# Mutating a nanobody against an EexN family lipoprotein

A lone methionine sits amid the alanines and charged side chains of a helical surface on our target, an EexN family lipoprotein from Pectobacterium. The binder is a 118-residue nanobody whose CDR loops and framework both meet this surface. All structures and binding effects here come from computer modelling, with nothing measured.

Target sequence: MKLIPILLLTLSLPVLAEETKDIDWYKQHDKERRALIEQCKKDQQLRITTECRTAMAVEAEIVALGK

Starting nanobody: QVQLQESGGGLVQPGGSLRLSCIASGRTFGIDFEGWFRQVPGKERTFVSGIDRSDDSTYYVNSVKGRFTISRDRAKNTVYLQMNSLKPEDTAVYYCAAISFDQRRVYWGQGTQVTVSS

Structure prediction before any mutation:
């Protein structure tokens, strides 16, 4: 009796947590990204949010790499 | 205006550690963000990690989270990248960058080679 060896490649579904604005969104929305960054500079509680961290990292990459 | 000098690169075995340093000299006013980028020959330079100059908040790409730690010594005007659990895919030239968001400018160091190989 030969069982087919099923290699279970667990295709991890992307964890679509509550990120409605991801890296690609901020790359495509310059005005919104830069406006958020100005708010992040002024509000320490906002600065630690995922939104601010993502926007800051995207802005750094765009400025540095000329995108 | 600002000049950056990287050091600390080298050859290391998989699982090993290296610490990169980036010393800044010259004018730093207007710089918002300092970071590390890396480049594999034939590919574009990519972001690795960064630190906000105002509050030392840190940023990492997913592939290095938990393995790399960026930090800063304000008195020495130096940014560090502690790289642990190194993998062959970490092999690249690592560049330090100083970035002004308002001026839309970047200043680069010369690069330091990191090679992770058996």
């Amino acid at each position: 009796m030969k069982l087919i060896p099923i290699l279970l490649l667990t295709l991890s579904l992307p964890v679509l947590a509550e990120e409605t604005k991801d890296i690609d969104w901020y790359k495509q929305h310059d005005k919104e990204r830069r406006a958020l960054i100005e708010q992040c500079k002024k509000d320490q509680q906002l600065r630690i949010t995922t939104e601010c961290r993502t926007a800051m990292a995207v802005e750094a990459e765009i400025v540095a790499l000329g995108k | 205006q600002v000049q950056l000098q990287e050091s600390g690169g080298g050859l290391v075995q998989p699982g090993g550690s290296l610490r990169l340093s980036c010393i800044a000299s010259g004018r730093t006013f207007g710089i918002d963000f300092e970071g590390w980028f890396r480049q594999v020959p034939g590919k574009e330079r990519t972001f690795v990690s960064g630190i906000d100059r105002s509050d030392d908040s840190t940023y990492y790409v997913n592939s290095v989270k938990g393995r790399f730690t960026i930090s800063r010594d304000r008195a020495k005007n130096t940014v560090y990248l502690q790289m642990n659990s190194l993998k062959p895919e970490d092999t690249a030239v690592y560049y330090c960058a100083a970035i002004s968001f308002d001026q839309r400018r970047v200043y680069w160091g010369q690069g330091t080679q990191v090679t992770v190989s058996s």

Numbering runs sequentially along each chain, without an antibody scheme. Every mutation is in the nanobody, and each mutant is compared with the best design so far, the parent.

## Ser54Glu/Tyr59Thr

In CDR2, Ser54 hydrogen-bonds to target Arg47, and Tyr59 lies against target Arg53 and Met56. The predicted call on Ser54Glu/Tyr59Thr is strongly favorable, and this mutant becomes the parent. Glu54 hydrogen-bonds to target Gln44 and rests along Arg47, while Thr59 meets target Ala57. The binder's Phe33 and Ser57 gain contacts too, suggesting a reseated interface, though neither mutation can claim the credit alone.

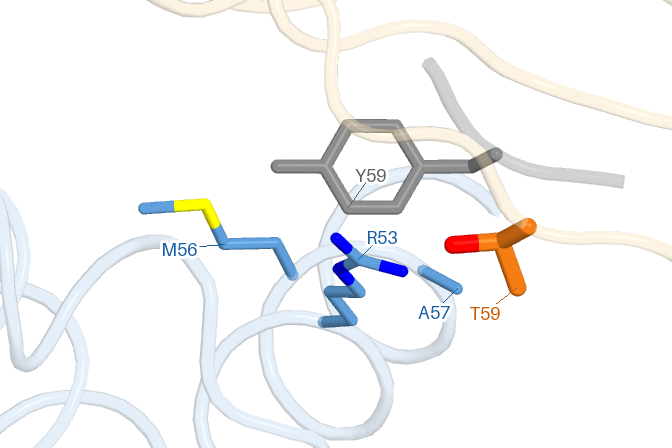
Tyr59Thr near target Arg53, Met56 and Ala57, with the old side chain gray, the new one orange and target residues blue. Dashes in these pictures mark polar contacts in a single prediction; the description keeps to bonds found in a majority of the models.

## Asp32Trp/Phe101Ala

Asp32 in CDR1 forms a salt bridge with target Lys41, and Phe101 in CDR3 covers target Ile37, Met56, Glu59 and Ala60. Under Asp32Trp/Phe101Ala, predicted affinity falls steeply. The model cannot place this mutant reliably; losing a charge pair and a broad hydrophobic contact together is a plausible cause.

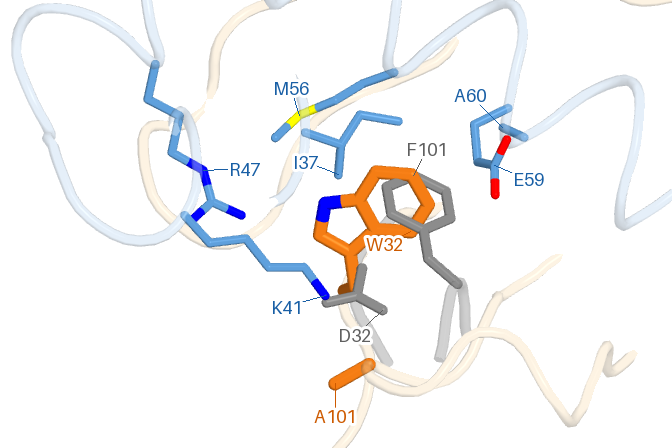
Asp32Trp/Phe101Ala laid onto the parent's pose, near target Ile37, Lys41 and Met56.

## Phe101Met/Asp102Asn

Phe101 changes here with its neighbor Asp102, which pairs with target Lys41 but sits near the like-charged Glu38. In the model, Phe101Met/Asp102Asn likely disfavors complex formation. Met101 no longer reaches target Ile37, and Asn102 holds Lys41 only by a hydrogen bond. Relief from repulsion and a new bridge from binder Glu54 to target Arg47 apparently fail to compensate.

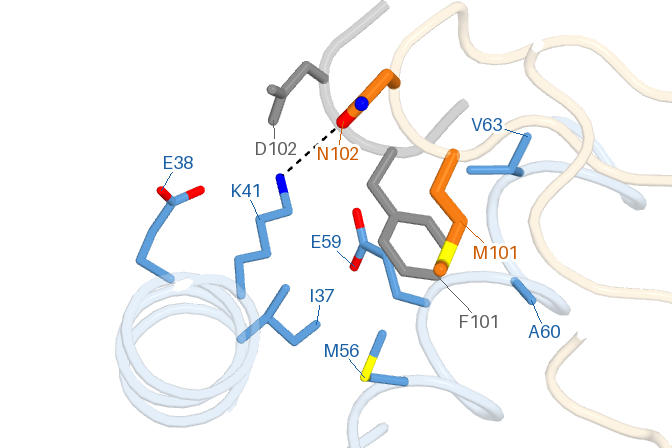
Phe101Met/Asp102Asn among target Ile37, Glu38, Lys41 and Met56.

## Arg105Ile/Val106Ile

Further along CDR3, Arg105 grazes target Val63 and Val106 rests on target Ala64. With Arg105Ile/Val106Ile, the binder is predicted to bind far less tightly. No dependable pose emerges, and the modest original contacts do not explain so large a loss.

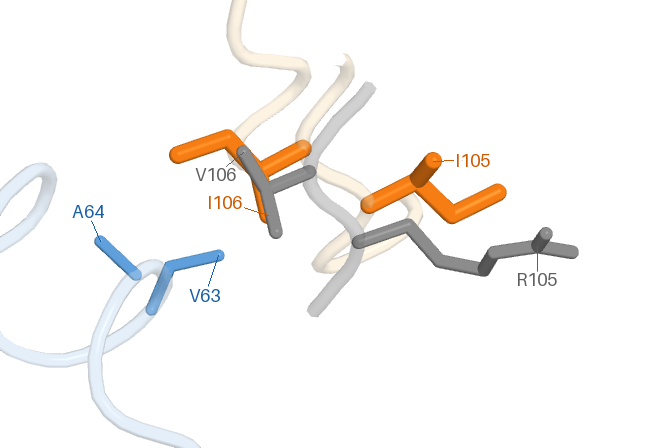
Arg105Ile/Val106Ile beside target Val63 and Ala64.

## Asp32Arg/Asp52Asn

Both aspartates make salt bridges, Asp32 to target Lys41 and Asp52, in CDR2, to target Arg47. The computed verdict on Asp32Arg/Asp52Asn is strongly unfavorable. Arg32 puts a positive charge beside Lys41, and Asn52 merely brushes target Met56. Both bridges are gone, which probably matters on this basic part of the site.

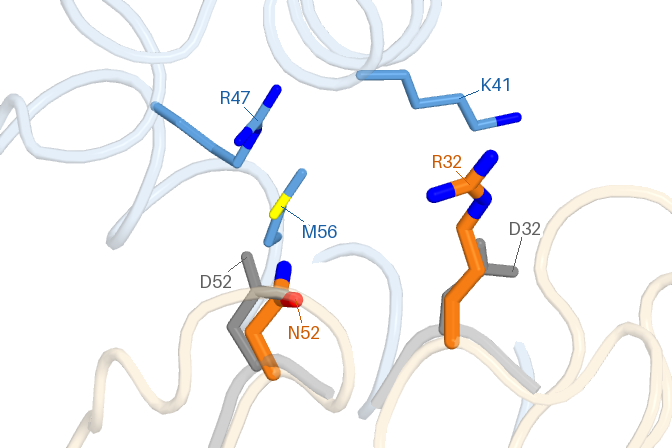
Asp32Arg/Asp52Asn with target Lys41, Arg47 and Met56.

## Asp32Glu

This mutation lengthens the acid that pairs with target Lys41 by one methylene. Under Asp32Glu, predicted affinity hardly moves, and the parent stays. Glu32 keeps the salt bridge, so charge seems to matter more than exact length here.

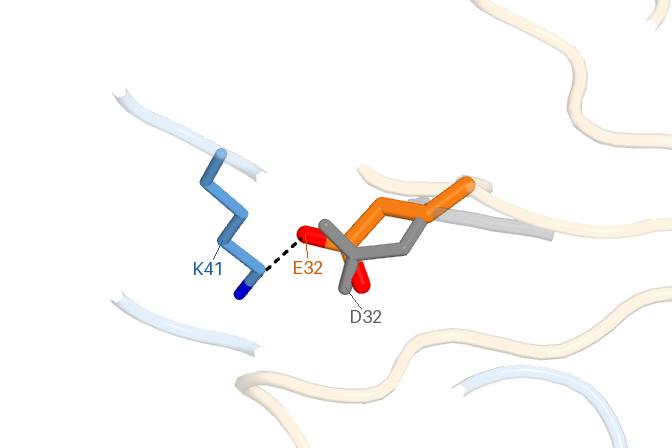
Asp32Glu next to target Lys41.

## Phe33Tyr/Asp55Tyr

Phe33 in CDR1 lies over target Met56, Ala57 and Ala60, while Asp55 in CDR2 leans on target Arg47 and Ile48. Phe33Tyr/Asp55Tyr is expected to leave complex formation about unchanged, so it is not kept. Tyr33 retains Met56 and Ala60, and Tyr55 meets target Gln44 and Arg47, which binder Glu54 lets go. The mutations could each be neutral or could cancel.

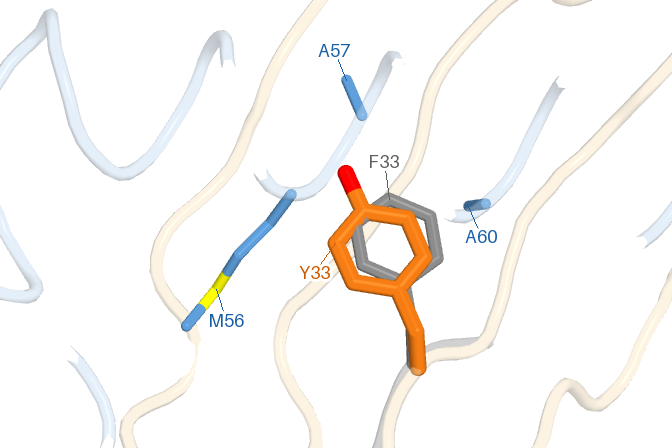
Phe33Tyr over target Met56, Ala57 and Ala60.

## Thr59Tyr/Ile99Val

Thr59 touches target Ala57, and Ile99 in CDR3 contacts target Ala60, Val63 and Ala64. With Thr59Tyr/Ile99Val, the modelled binder appears to bind more tightly, and it becomes the parent. The restored tyrosine spans target Ile23, Thr54 and Ala57, while Val99 keeps Ala60 and Val63. Broader coverage by the ring may help, or valine may fit better against the helix. The return of Tyr59 also cautions against crediting threonine for the earlier gain.

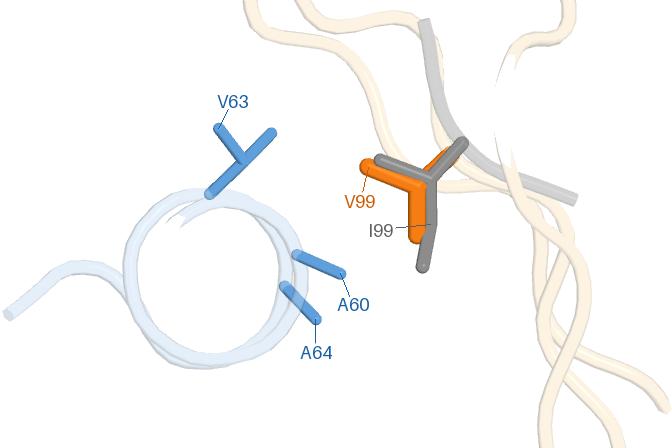
Ile99Val facing target Ala60, Val63 and Ala64.

## Val99Asn

Val99 sits against the nonpolar side chains of target Ala60 and Val63. For Val99Asn, the prediction is unfavorable. Asn99 hydrogen-bonds to the Ala60 backbone but loses Val63, and binder Phe101 loses target Ile37. The new bond probably cannot repay the cost of burying an amide where a hydrophobic group used to be.

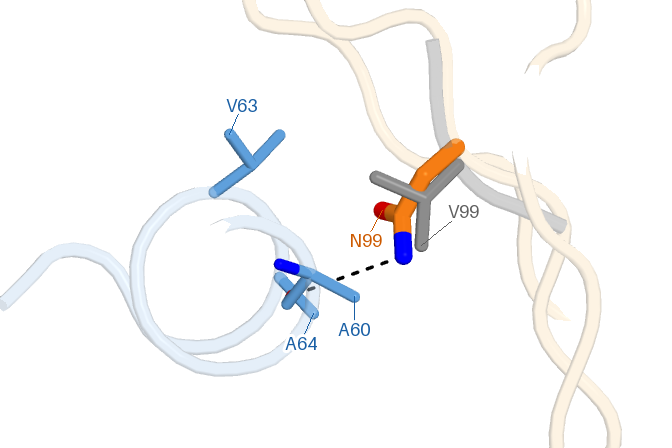
Val99Asn near target Ala60, Val63 and Ala64.

## Asp32Glu/Phe101Tyr

Asp32 still bridges to target Lys41, and Phe101 still covers the patch around target Met56. Under Asp32Glu/Phe101Tyr, computed affinity drops sharply. Glu32 now only skims Lys41, and Tyr101 hydrogen-bonds to the Met56 backbone but leaves target Ile37. Since Asp32Glu alone was tolerated in an earlier parent, suspicion falls on the added hydroxyl, without proof.

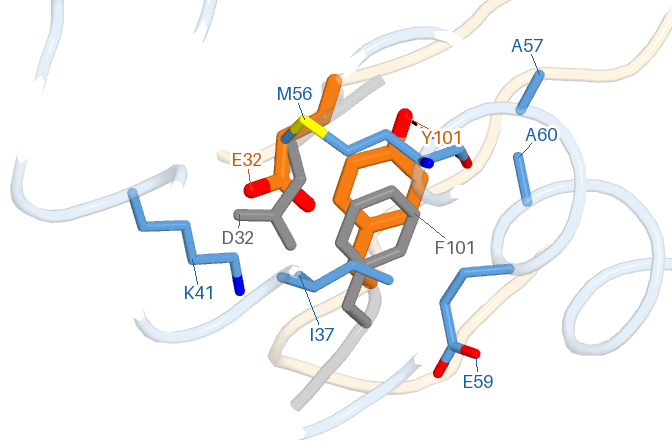
Asp32Glu/Phe101Tyr near target Ile37, Lys41, Met56 and Ala60.

## Asp52Ser/Phe101Ile

Asp52 pairs with target Arg47, and the Phe101 ring reaches from target Ile37 to Ala60. By prediction, Asp52Ser/Phe101Ile disfavors complex formation. Ser52 finds no lasting partner, and Ile101 misses Ile37. Binder Glu54 and Asp55 form bridges to target Arg47 and Arg53 respectively, but some framework contacts slip, so the substitute charge pairs seem insufficient.

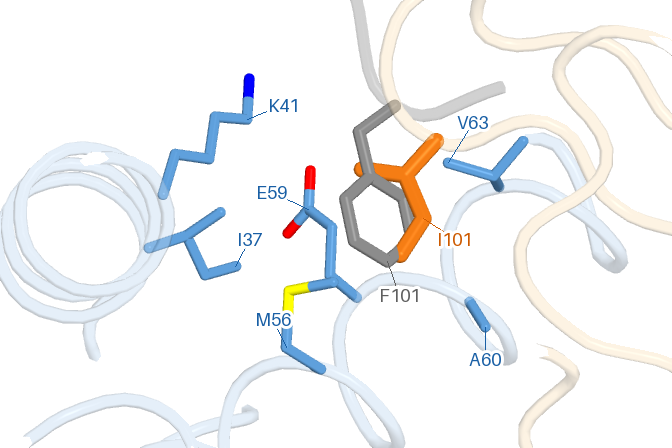
Phe101Ile among target Ile37, Met56, Glu59 and Ala60.

## Ser57Asp/Phe101Ser

Ser57 in CDR2 rests against target Arg53, while Phe101 lies on target Met56 and its surroundings. With Ser57Asp/Phe101Ser, the binder is expected to bind much less tightly. Its placement is too uncertain to read contacts from. An acid near Arg53 looks reasonable, so I suspect the small, polar Ser101, though the pair is not separated.

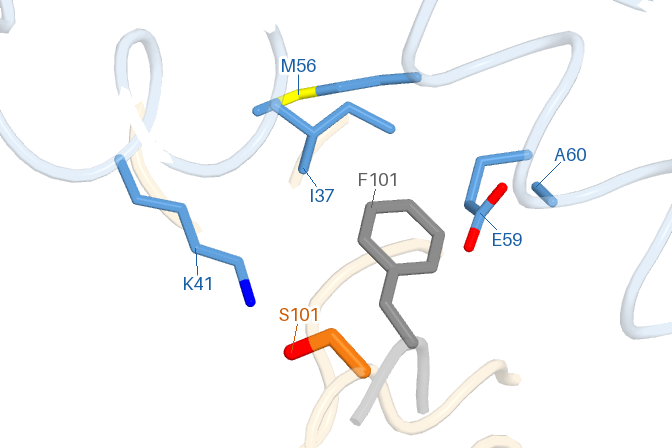
Phe101Ser laid onto the parent's pose, near target Ile37, Met56 and Ala60.

## Asp52Asn/Phe101Tyr

These mutations alter the acid facing target Arg47 and the ring facing target Met56. The modelled effect of Asp52Asn/Phe101Tyr is strongly unfavorable. Asn52 gives up the salt bridge. Tyr101 keeps the phenylalanine's contacts, including target Ile37, and hydrogen-bonds to the Met56 backbone, so reaching Ile37 is evidently not enough. The lost charge, the hydroxyl or both may be responsible.

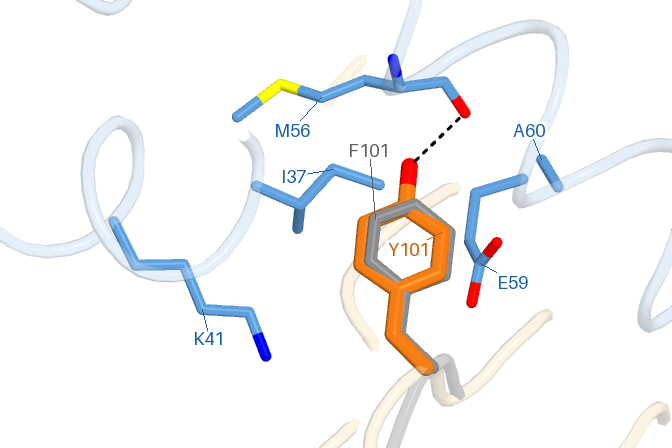
Phe101Tyr against target Ile37, Met56, Glu59 and Ala60.

## Asp52Ser/Phe101Leu

Again the starting contacts are Asp52 with target Arg47, and Phe101 with target Ile37, Met56, Glu59 and Ala60. Under Asp52Ser/Phe101Leu, predicted affinity moves downward. Leu101 misses Ile37 as isoleucine did, and the same substitute salt bridges appear. Changing the branching does not seem to help, although the shared Asp52Ser could account for both losses.

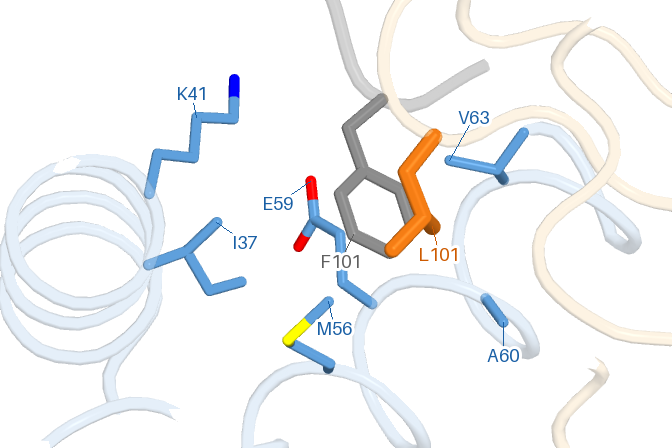
Phe101Leu near target Ile37, Met56, Glu59 and Ala60.

## Phe33Leu/Ser57Lys

In this parent, Phe33 touches target Ala57 and Ala60, and Ser57 touches target Arg53. Phe33Leu/Ser57Lys likely leaves modelled complex formation unaffected, and is not carried forward. Leu33 keeps only Ala60, while Lys57 stays against Arg53. New polar contacts from the binder's Asp52, Glu54 and Asp55 may offset lost framework packing.

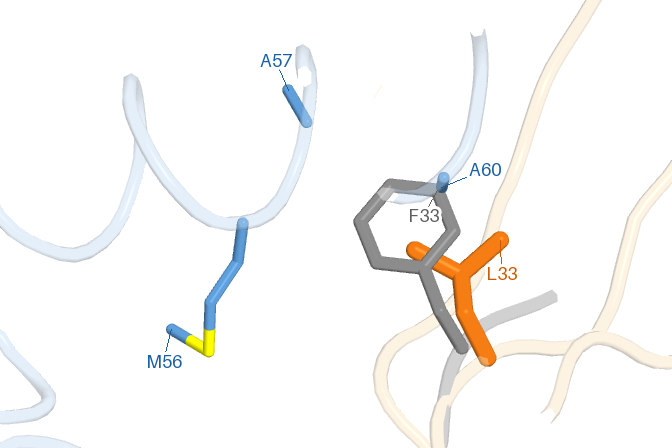
Phe33Leu beside target Met56, Ala57 and Ala60.

## Phe33Tyr

This time Phe33, lying on target Ala57 and Ala60, gains a hydroxyl with no accompanying mutation. With Phe33Tyr, the binder is predicted to bind more tightly, and this mutant becomes the parent. Tyr33 extends to target Met56, and binder Tyr59 picks up target Arg53. No new hydrogen bond shows, so improved packing is the likelier reason. Earlier, Asp55Tyr or the different parent may have masked the benefit.

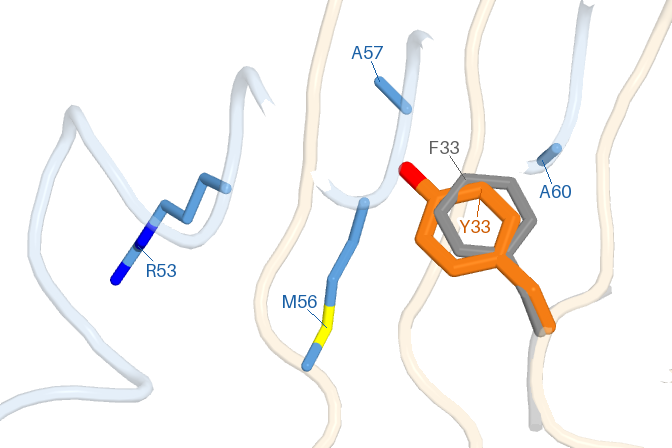
Phe33Tyr with target Arg53, Met56, Ala57 and Ala60.

## Glu34Ile

Glu34 in CDR1 has no persistent contact with the target. The computed call on Glu34Ile is neutral, and the parent stands. Ile34 also stays clear of the target, which probably explains the indifference; a new backbone hydrogen bond from binder Thr58 to target Arg53 brings no evident gain.

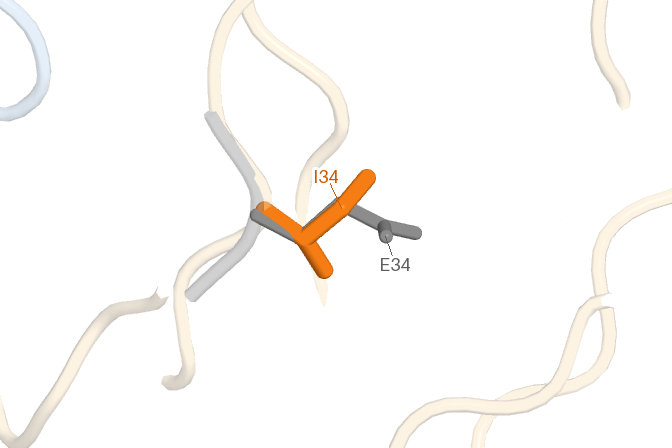
Glu34Ile, with no target residue close enough to draw.

## Phe29Ser/Glu54Ala

Phe29 in CDR1 makes no regular target contact, and Glu54 lies along target Arg47. Under Phe29Ser/Glu54Ala, predicted affinity stays about level, so the parent is retained. Ser29 remains out of contact, and Ala54 only grazes Arg47. The glutamate therefore seems dispensable in this background, despite arriving with a large gain.

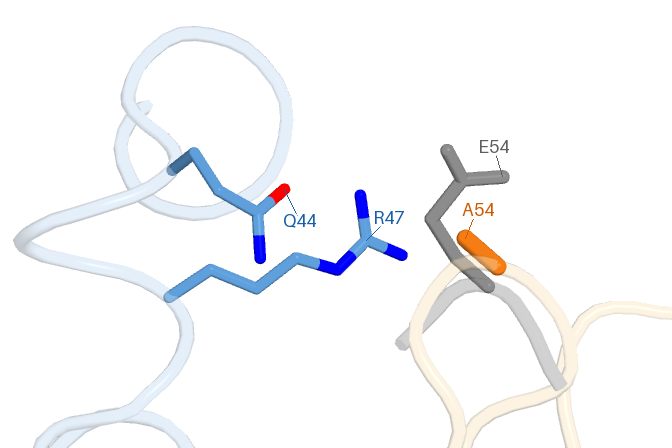
Glu54Ala near target Gln44 and Arg47.

## The resulting design

The best design carries Phe33Tyr/Ser54Glu/Ile99Val, with position 59 back at its original tyrosine. Its predicted binding is far better than that of the starting nanobody, and the modelled interface is confident.

Final sequence: QVQLQESGGGLVQPGGSLRLSCIASGRTFGIDYEGWFRQVPGKERTFVSGIDREDDSTYYVNSVKGRFTISRDRAKNTVYLQMNSLKPEDTAVYYCAAVSFDQRRVYWGQGTQVTVSS

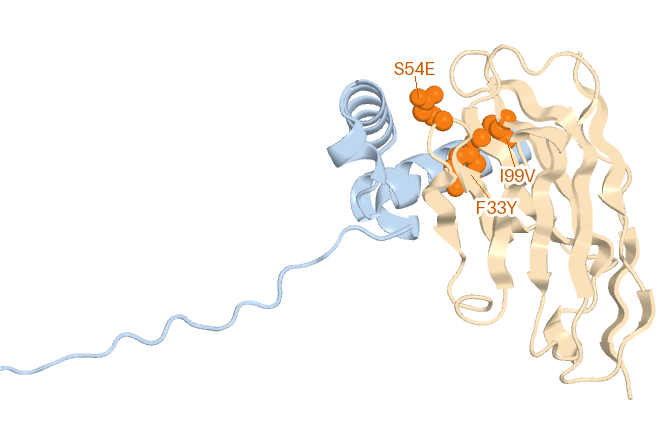
The whole final complex, with the target pale blue, the binder pale orange and side chains that differ from the start as orange spheres.

## What this target wants

The predictions favor aromatic cover around target Met56, Ala57 and Ala60, supplied by the binder's Tyr33, Tyr59 and Phe101. Tyrosine at 33 is the one improvement isolated by a single mutation. Every replacement of Phe101 fares worse, although each comes with a second mutation. Toward target Val63, Ala64 and Leu65, the favored partners are nonpolar: Val99 and Val106, backed by framework Phe37 and Trp108.

Around this patch, the models favor complementary charges: binder Asp52 with target Arg47, binder Asp102 with target Lys41, and binder Arg104 with target Glu59. An acid at binder position 32 also looks prudent, although its bridge to Lys41 is not a steady feature of the final model. Binder positions 29, 34 and 54 appear more forgiving.

The predictions argue against replacing Phe101, neutralizing Asp52, putting a positive charge at 32 or an amide at 99, and installing isoleucines at 105 and 106 together. On this surface, an extra hydrogen bond is no assurance of better predicted binding, especially when it costs hydrophobic contact or a salt bridge.